The target is the RNA polymerase sigma factor RpoE from Myxococcota.

Target sequence: MGNASALVCNLHSSPMTDARLEHHYRQHFAYVWKSARRLGVSEVDADDVVQEAFLVARDLLDAKSPADVRSFLFGVLYNVVRRHRRRLKSSRENTNAVDDLPDASAPGPTSSTDRREAVRLLERLLALLNDEQRAVFVLAEIEQKKLREIGQILGIPPNTAASRLRLARTKLAEAAHRIQAQEGWRSR

Starting binder sequence: MSIYSVSELNLAAVTIHQILLYQEYMKKNPDIFEYLDNLDDDDDDDDDDDDDDDEKERYIDLYDDILDEMQEDRKELLKELEEEDEEE

This is the structural model for those sequences.
């Protein structure tokens, strides 16, 4: 974590800028960290990726004061994640390969146990998507954003967001139905 | 970090439910689904020309209407899960 010191040093670069960045960091760290994990960033890498996202966002948060800070941070995070992925793919994708089928670990979900298994299943399903599909799916399904909002957040045309969302949902529906047939998941 | 609050557990459950029901929403809206299938697969083929922007915007709006229906159904499912949590 050689870059963790850079965030702390940058927080000291300007008292006014540091205070506003620290406020946004406190308010939104958990959201950005969770979003990074949903975008497929490993737990080991998540702190560095989130730190980079806040550093990239620093000047724009001061200058723009966006009305929806979390959506703005998500868009910055998405670009940081894609850059992070490009750096990793040149070496090997051992941990990011998405050719594993789910293993049958439980006979079937029940009430609160079902909800914990749903988290695990959602993580398995999100791992099947590429970065672009995963981002539009998370924004549409978890953040409940409309296609034009998704396009603005990710910097893509709305019809591109629509096409990516369709492909993501088709892939996830097919995988989820296969898992349900094999493992007896209830859909409620 | 895999610790999830109760609300995050409920969110995952309704998201899985929506994933499983996706094809039912598409069956109710076959014209929109067929239109989306005929768009380019989300590769970066920017030959999406702007000649028919009005038609693209109409289909975007219709797809957003489907998303609204899914979001309303999702809202009801979350309410049901919250009621179950209160009883437990």
């Amino acid at each position: 974590m050689g870059n963790a010191s850079a965030l702390v040093c940058n927080l000291h670069s300007s008292p006014m800028t540091d205070a506003r960045l620290e406020h946004h960091y406190r308010q939104h760290f958990a959201y950005v960290w969770k979003s990074a994990r949903r975008l497929g960033v490993s737990e080991v890498d998540a702190d560095d990726v989130v730190q980079e996202a806040f550093l990239v966002a620093r000047d724009l948060l001061d200058a723009k004061s966006p009305a929806d800070v979390r959506s703005f941070l998500f868009g910055v995070l998405y670009n940081v994640v894609r850059r992070h992925r490009r750096r990793l793919k040149s070496s090997r994708e051992n941990t990011n390969a998405v050719d594993d089928l789910p293993d049958a670990s439980a006979p079937g979900p029940t009430s609160s146990t079902d909800r914990r298994e749903a988290v695990r299943l959602l993580e398995r399903l999100l791992a099947l998507l590429n970065d672009e599909q995963r981002a539009v799916f998370v924004l549409a399904e978890i953040e409940q954003k409309k296609l034009r909002e998704i396009g603005q957040i990710l910097g893509i045309p709305p019809n591109t967001a629509a096409s990516r969302l369709r492909l993501a949902r088709t892939k996830l529906a097919e995988a989820a139905h296969r898992i349900q047939a094999q493992e007896g998941w209830r859909s409620r | 970090m895999s610790i999830y609050s109760v609300s995050e557990l409920n969110l995952a459950a309704v998201t899985i439910h929506q994933i499983l029901l996706y094809q039912e929403y598409m069956k109710k809206n076959p014209d929109i689904f067929e239109y989306l299938d005929n768009l380019d697969d989300d590769d970066d083929d920017d030959d999406d020309d702007d000649d028919d922007d009005d038609e693209k915007e109409r289909y975007i709006d219709l797809y957003d209407d489907i998303l609204d229906e899914m979001q309303e159904d999702r809202k009801e499912l979350l309410k049901e899960l919250e009621e179950e949590d209160e009883e437990e």

Every structure here, and every verdict on whether binding rises, falls or holds, is computed rather than measured.

Do the binder mutations D37R, D41S and K56H reduce predicted affinity? D37 forms a salt bridge with target R166, while D41 and K56 only graze the target.

Result: No, predicted affinity seems steady, and the starting design remains the incumbent. R37 still packs against target R166, and binder D40 takes over the salt bridge, which may offset the charge reversal.

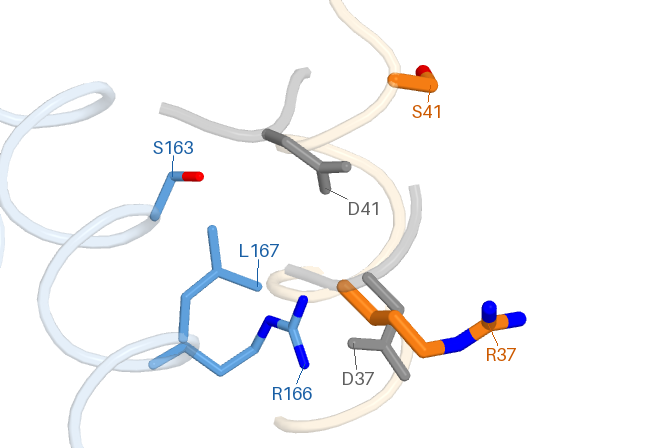
D37R and D41S near target S163, R166 and L167, with old side chains gray, new ones orange and target residues blue. These views use one predicted model apiece and draw its polar contacts as dashes; the text goes by what most predictions agree on, which may be fewer bonds.

If we introduce L9R, A12Q, L36Q and K56L, should we expect improvement? L9 rests on target R115 and R116, A12 on target A118 and V119, and L36 on target R166. K56 is peripheral.

Result: No, expect a steep decline. No reliable complex emerges. An arginine placed beside two target arginines may be repelled, though any of the mutations could contribute.

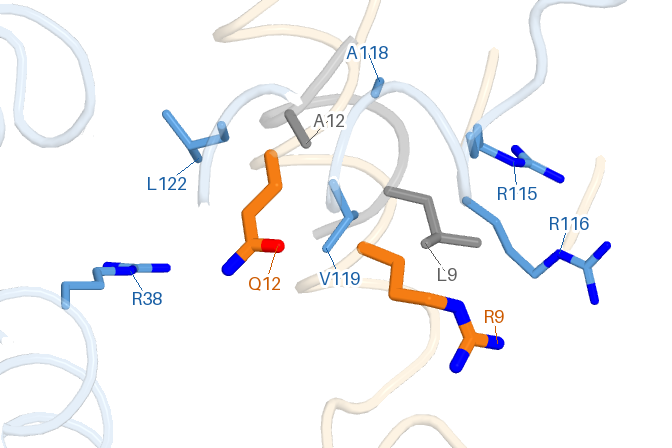
A12Q and L9R with target R115, R116, A118 and V119.

Is binding stronger or weaker with L9Q, Y22W, M70D and L81D? L9 and, faintly, L81 meet target R115. Y22 covers target R169, T170 and A173, and M70 also touches that arginine.

Result: Weaker, by prediction. Q9 hydrogen-bonds to target R115 but loses R116, and W22 loses target T170. D70 pairs with target R169 yet sits near target E141, so repulsion may undercut its salt bridge.

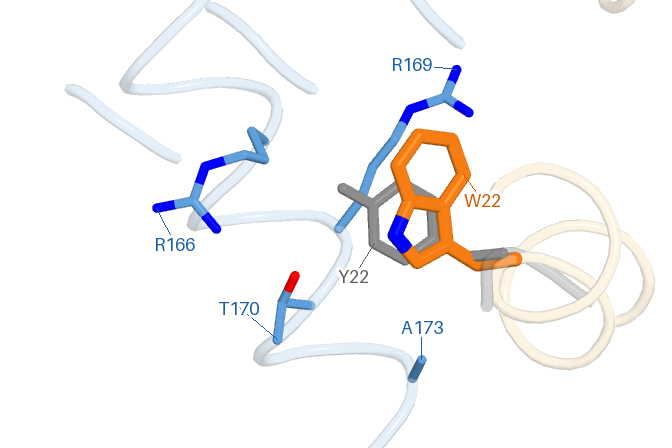
Y22W with target R169, T170 and A173.

Are M1I, H17E, D41E and Q71T together enhancing, neutral or detrimental? Only Q71 makes substantial contact, packing on target Q144 and hydrogen-bonding to its backbone.

Result: Neutral in the model. T71 keeps the packing without the hydrogen bond, suggesting that bond is dispensable. The other three remain marginal.

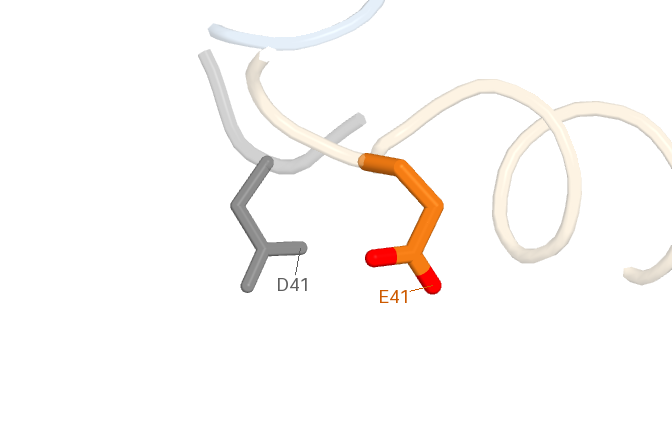
D41E, with the old binder overlaid on the new pose and no target residue near enough to draw.

What's the verdict on D41E, I60L and K75N? D41 brushes target S163, I60 sits against target L147, P158 and N159, and K75 has no lasting contact.

Result: Favourable: predicted binding improves, and this design becomes the incumbent. E41 reaches target L167, L60 stays on target P158 and N159, and N75 hydrogen-bonds to target Q144. Binder Q18 also gains contact with target E141. The added contacts may help, but D41E already appeared in a neutral design, and no single mutation can take the credit.

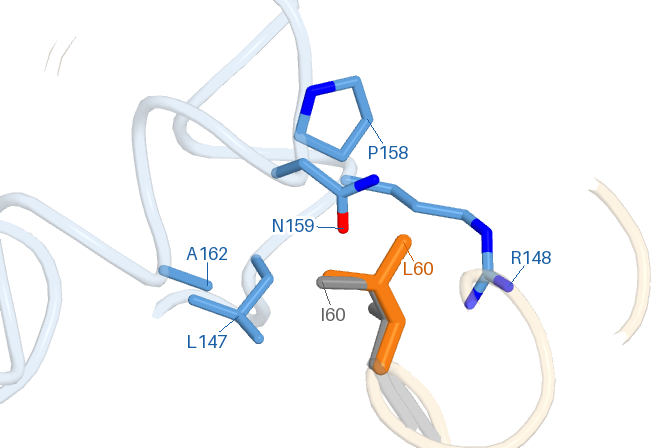
I60L with target L147, P158 and N159.

If we make A13G, V14R, L20I and D37A, do we lose affinity? A13 and V14 skim the target. L20 packs on target A176 and H177, and D37 pairs with target R166.

Result: Yes, predicted affinity falls sharply, with no dependable pose. Glycine and branched isoleucine may destabilize the binder's first helix. Losing the salt bridge is a less likely cause, since D37R was tolerated.

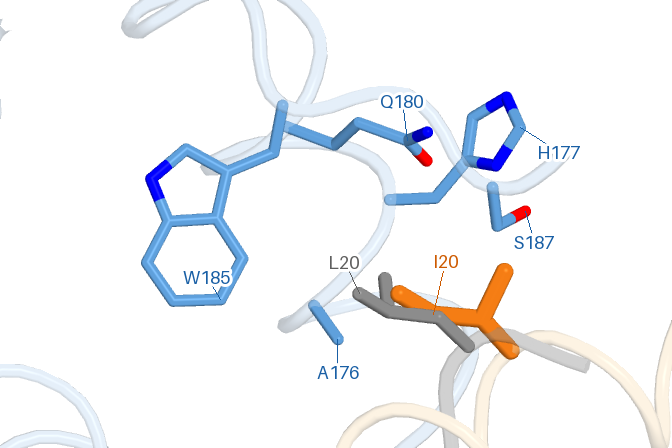
L20I with target A176, H177 and W185.

Do S2D, Q18N and Y22V reduce affinity? S2 grazes target E43, Q18 leans on target E141, and Y22 spans target R169, T170 and A173.

Result: No, computed affinity seems steady. N18 hydrogen-bonds to target E141, V22 keeps only target R169, and binder L20 gains target W185. A ring at position 22 appears optional.

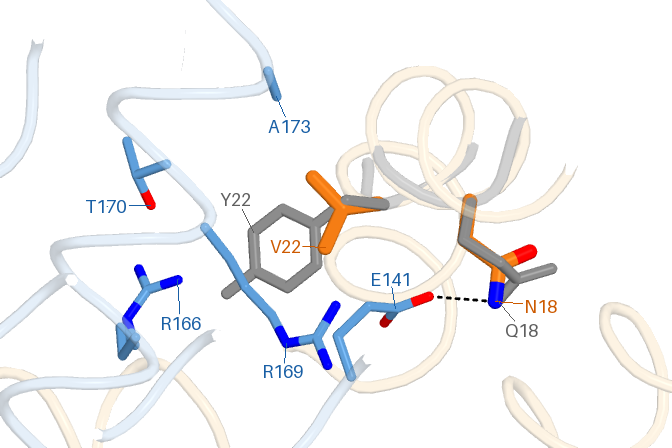
Y22V and Q18N with target E141, R169, T170 and A173.

Should we expect improvement from L9P, A12E and Q71R? L9 contacts target R115 and R116, A12 target A118 and V119, and Q71 target Q144.

Result: No, expect no meaningful change. P9 retains target R115, and E12 forms a salt bridge with target R38. R71 bonds to the backbone of target A140 and K145 but approaches the like charge of K146. With some packing lost elsewhere, gains and losses may cancel.

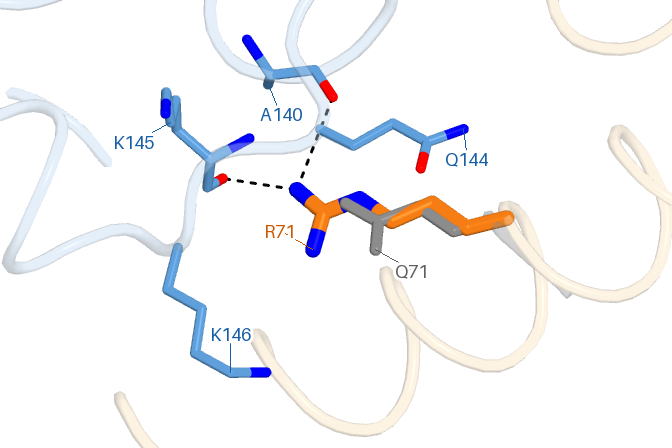
Q71R with target A140, Q144, K145 and K146.

Pick the word for binding after I16H, Y22E, Q71E and N75F: stronger or weaker? I16 nestles against target A118, L121, L122 and W185. Y22 lies on target R169, T170 and A173, while Q71 and N75 bond to target Q144.

Result: Much weaker, as modelled, and the pose shifts. H16 and F75 make no steady contact and E71 hardly any, although E22 pairs with target R169. Polar histidine probably suits the hydrophobic patch poorly, but its effect is not isolated.

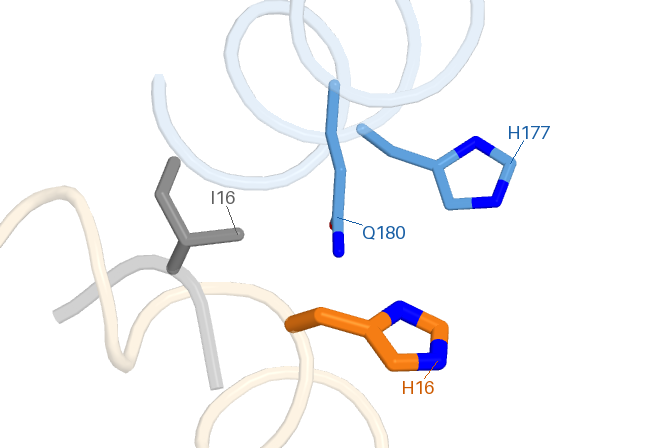
I16H with target H177 and Q180, the old binder overlaid on the new pose.

Are L9M, E41D and D61E enhancing, neutral or detrimental? L9 touches target R115 and R116, E41 touches target L167, and D61 pairs with target R148.

Result: Neutral, by prediction. M9 adds target V119, while D41 and E61 lose their contacts. Neither lost contact seems essential, though the extra packing may compensate.

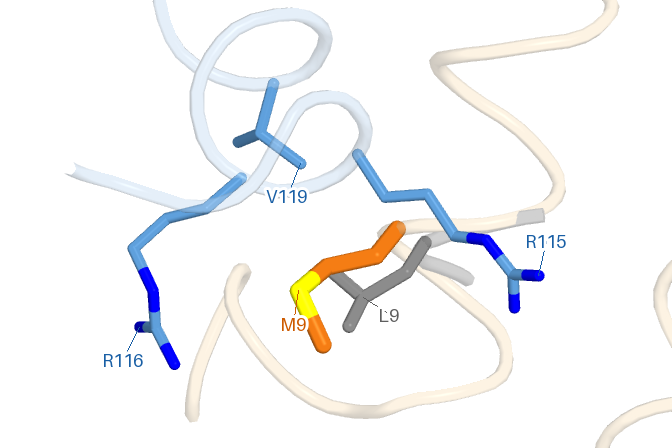
L9M with target R115, R116 and V119.

What's the verdict on E8M, H17M, F33L and E57W? E8 and E57 form salt bridges with target K34 and R148 respectively. H17 grazes the target's tail, and F33 has no stable partner.

Result: Strongly unfavourable, with far weaker predicted binding. M17 packs on target R188 and W57 on target R148 and P158, but both salt bridges vanish, and binder Y22 and M70 lose packing. Nonpolar contact seems a poor substitute for these charge pairs.

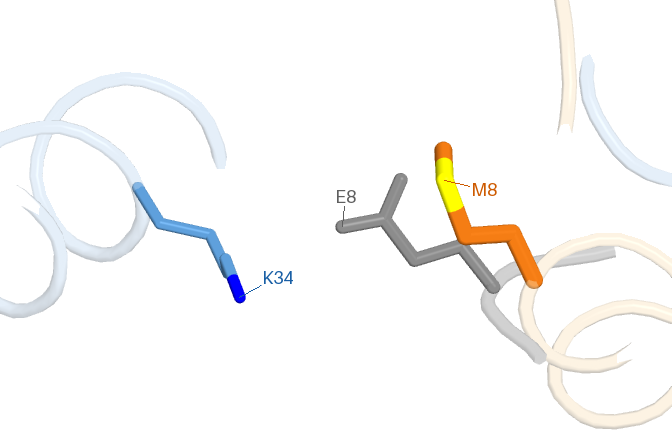
E8M with target K34.

If we make Y22F, D37E and E41Q, do we lose affinity? Y22 meets target R169, T170 and A173, D37 pairs with target R166, and E41 touches target L167.

Result: No, modelled affinity is kept. F22 gives up target A173, E37 packs on target R166 without a salt bridge, and Q41 disengages. All three positions again look forgiving.

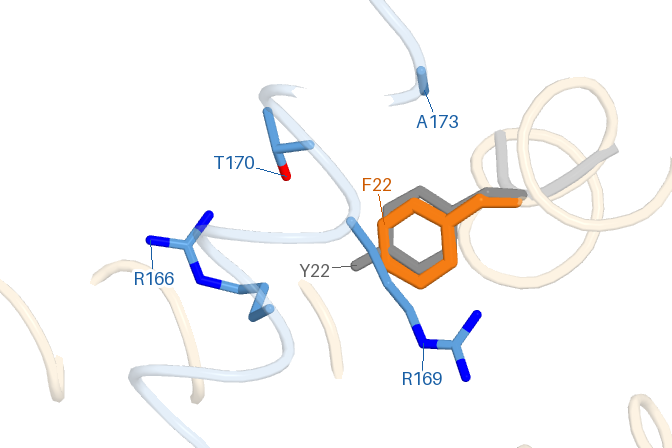
Y22F with target R169, T170 and A173.

Do A12I, Y63I and L81Y reduce affinity? A12 fits against target A118 and V119, Y63 against target L147, A162 and L165, and L81 just reaches target R115.

Result: Yes, predicted affinity drops steeply, and no trustworthy pose remains. Isoleucine may fill the ring's place at 63 poorly. Its branching could also crowd position 12, although the longer, flexible glutamate was accepted there.

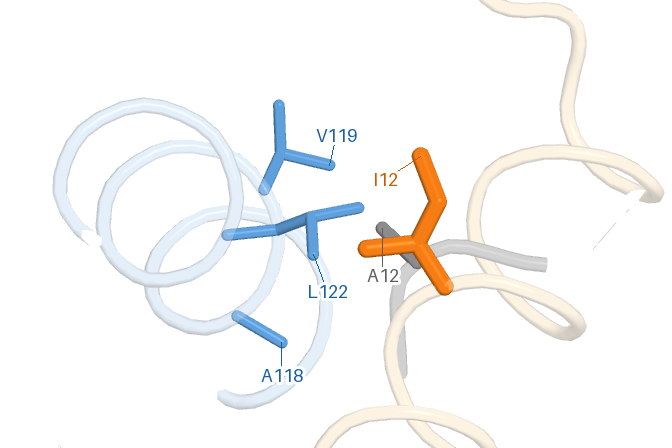
A12I with target A118, V119 and L122.

Should we expect improvement from L9I, Q18S, M26I and Y63F? L9 lies on target R115 and R116, Q18 on target E141, and Y63 on target L147, A162 and L165. M26 has no steady contact.

Result: Yes, improvement is expected, and this design becomes the incumbent. I9 adds target V119, S18 hydrogen-bonds to target E141, and I26 stays uninvolved. F63 keeps the same partners, and shedding the hydroxyl may suit their nonpolar surface. The credit belongs to the set.

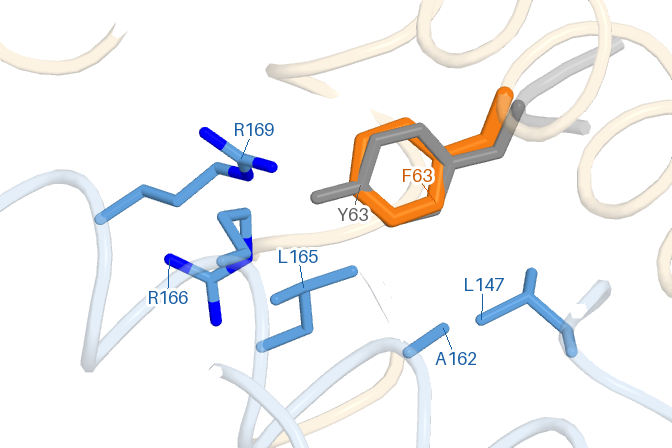
Y63F with target L147, A162 and L165.

Is binding stronger or weaker with M1V, L60N and L67E? M1 brushes target E43, L60 packs on target L147, P158 and N159, and L67 on target L165.

Result: Weaker, according to the model. N60 hydrogen-bonds to target N159 and R166, and E67 pairs with target R169, but binder D40 and D61 lose salt bridges. The new polar bonds apparently fail to repay those losses and the leucines' packing.

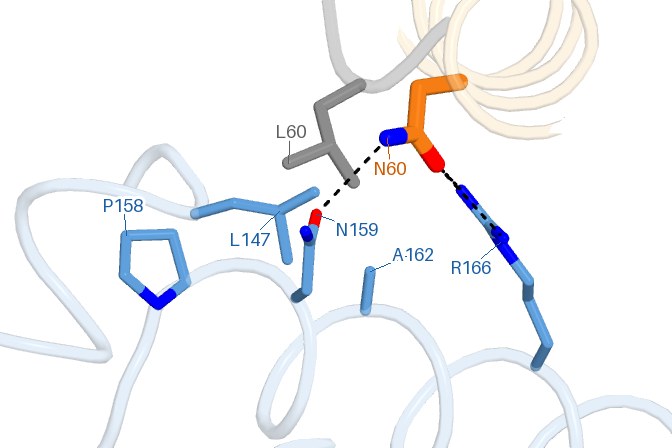
L60N with target L147, P158, N159 and R166.

Are M1V, S18N, D68Q and R74Y enhancing, neutral or detrimental? M1 grazes target E43, S18 bonds to target E141, and D68 and R74 form salt bridges with target K146 and E141 respectively.

Result: Detrimental to predicted affinity. N18 keeps the hydrogen bond, but Q68 scarcely reaches target K146 and Y74 merely packs on target E141. Losing these charge pairs is the likeliest cost.

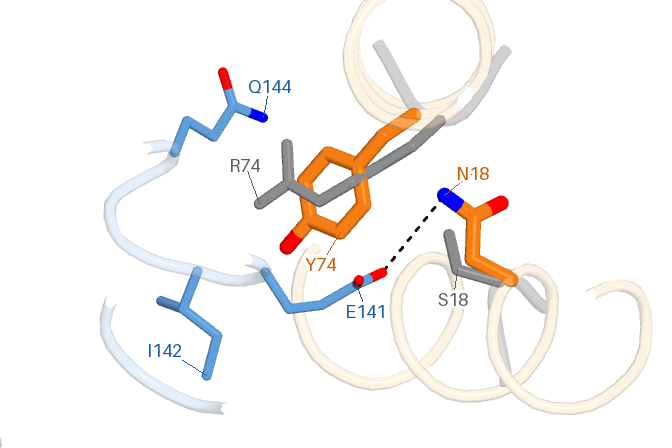
R74Y and S18N with target E141, I142 and Q144.

The best design overall is predicted to bind better than the start, with a confidently modelled interface. It carries D41E, I60L and K75N, plus L9I, Q18S, M26I and Y63F.

Final sequence: MSIYSVSEINLAAVTIHSILLYQEYIKKNPDIFEYLDNLDEDDDDDDDDDDDDDEKERYLDLFDDILDEMQEDRNELLKELEEEDEEE

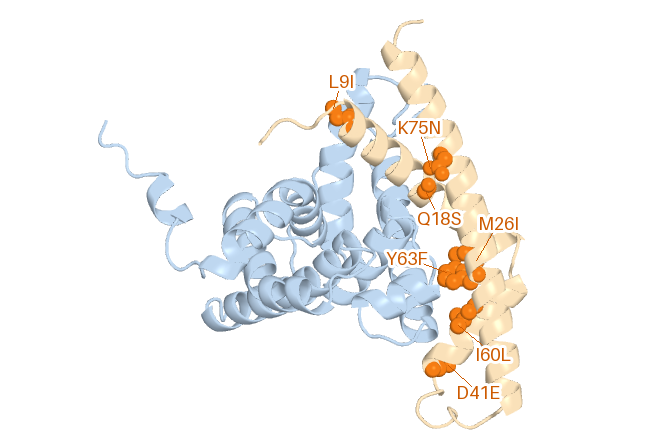
The final complex, with the target pale blue, the binder pale orange and side chains changed from the start as orange spheres.

The predictions favor a binder that covers two nonpolar regions. Its first helix sets small A12 and hydrophobic I9, I16, I19 and L20 against the target surface that includes V119, L122, F137 and A176. Its third helix sets L60, aromatic F63 and L67 against target L147, P158, A162 and L165.

Around these regions, the predictions favor complementary charges: binder E8 for target K34, D68 for target K146, R74 for target E141, and acidic side chains near target R148 and R166. Small polar residues at binder positions 18 and 75 supply hydrogen bonds, while 22, 37, 41 and 71 tolerate variety.

Because the mutations came in groups, the warnings are inferences. Avoid polar replacements at binder positions 16, 60 and 67, arginine at 9, loss of the ring at 63, disruption of the first helix's middle, and removal of several salt bridges at once.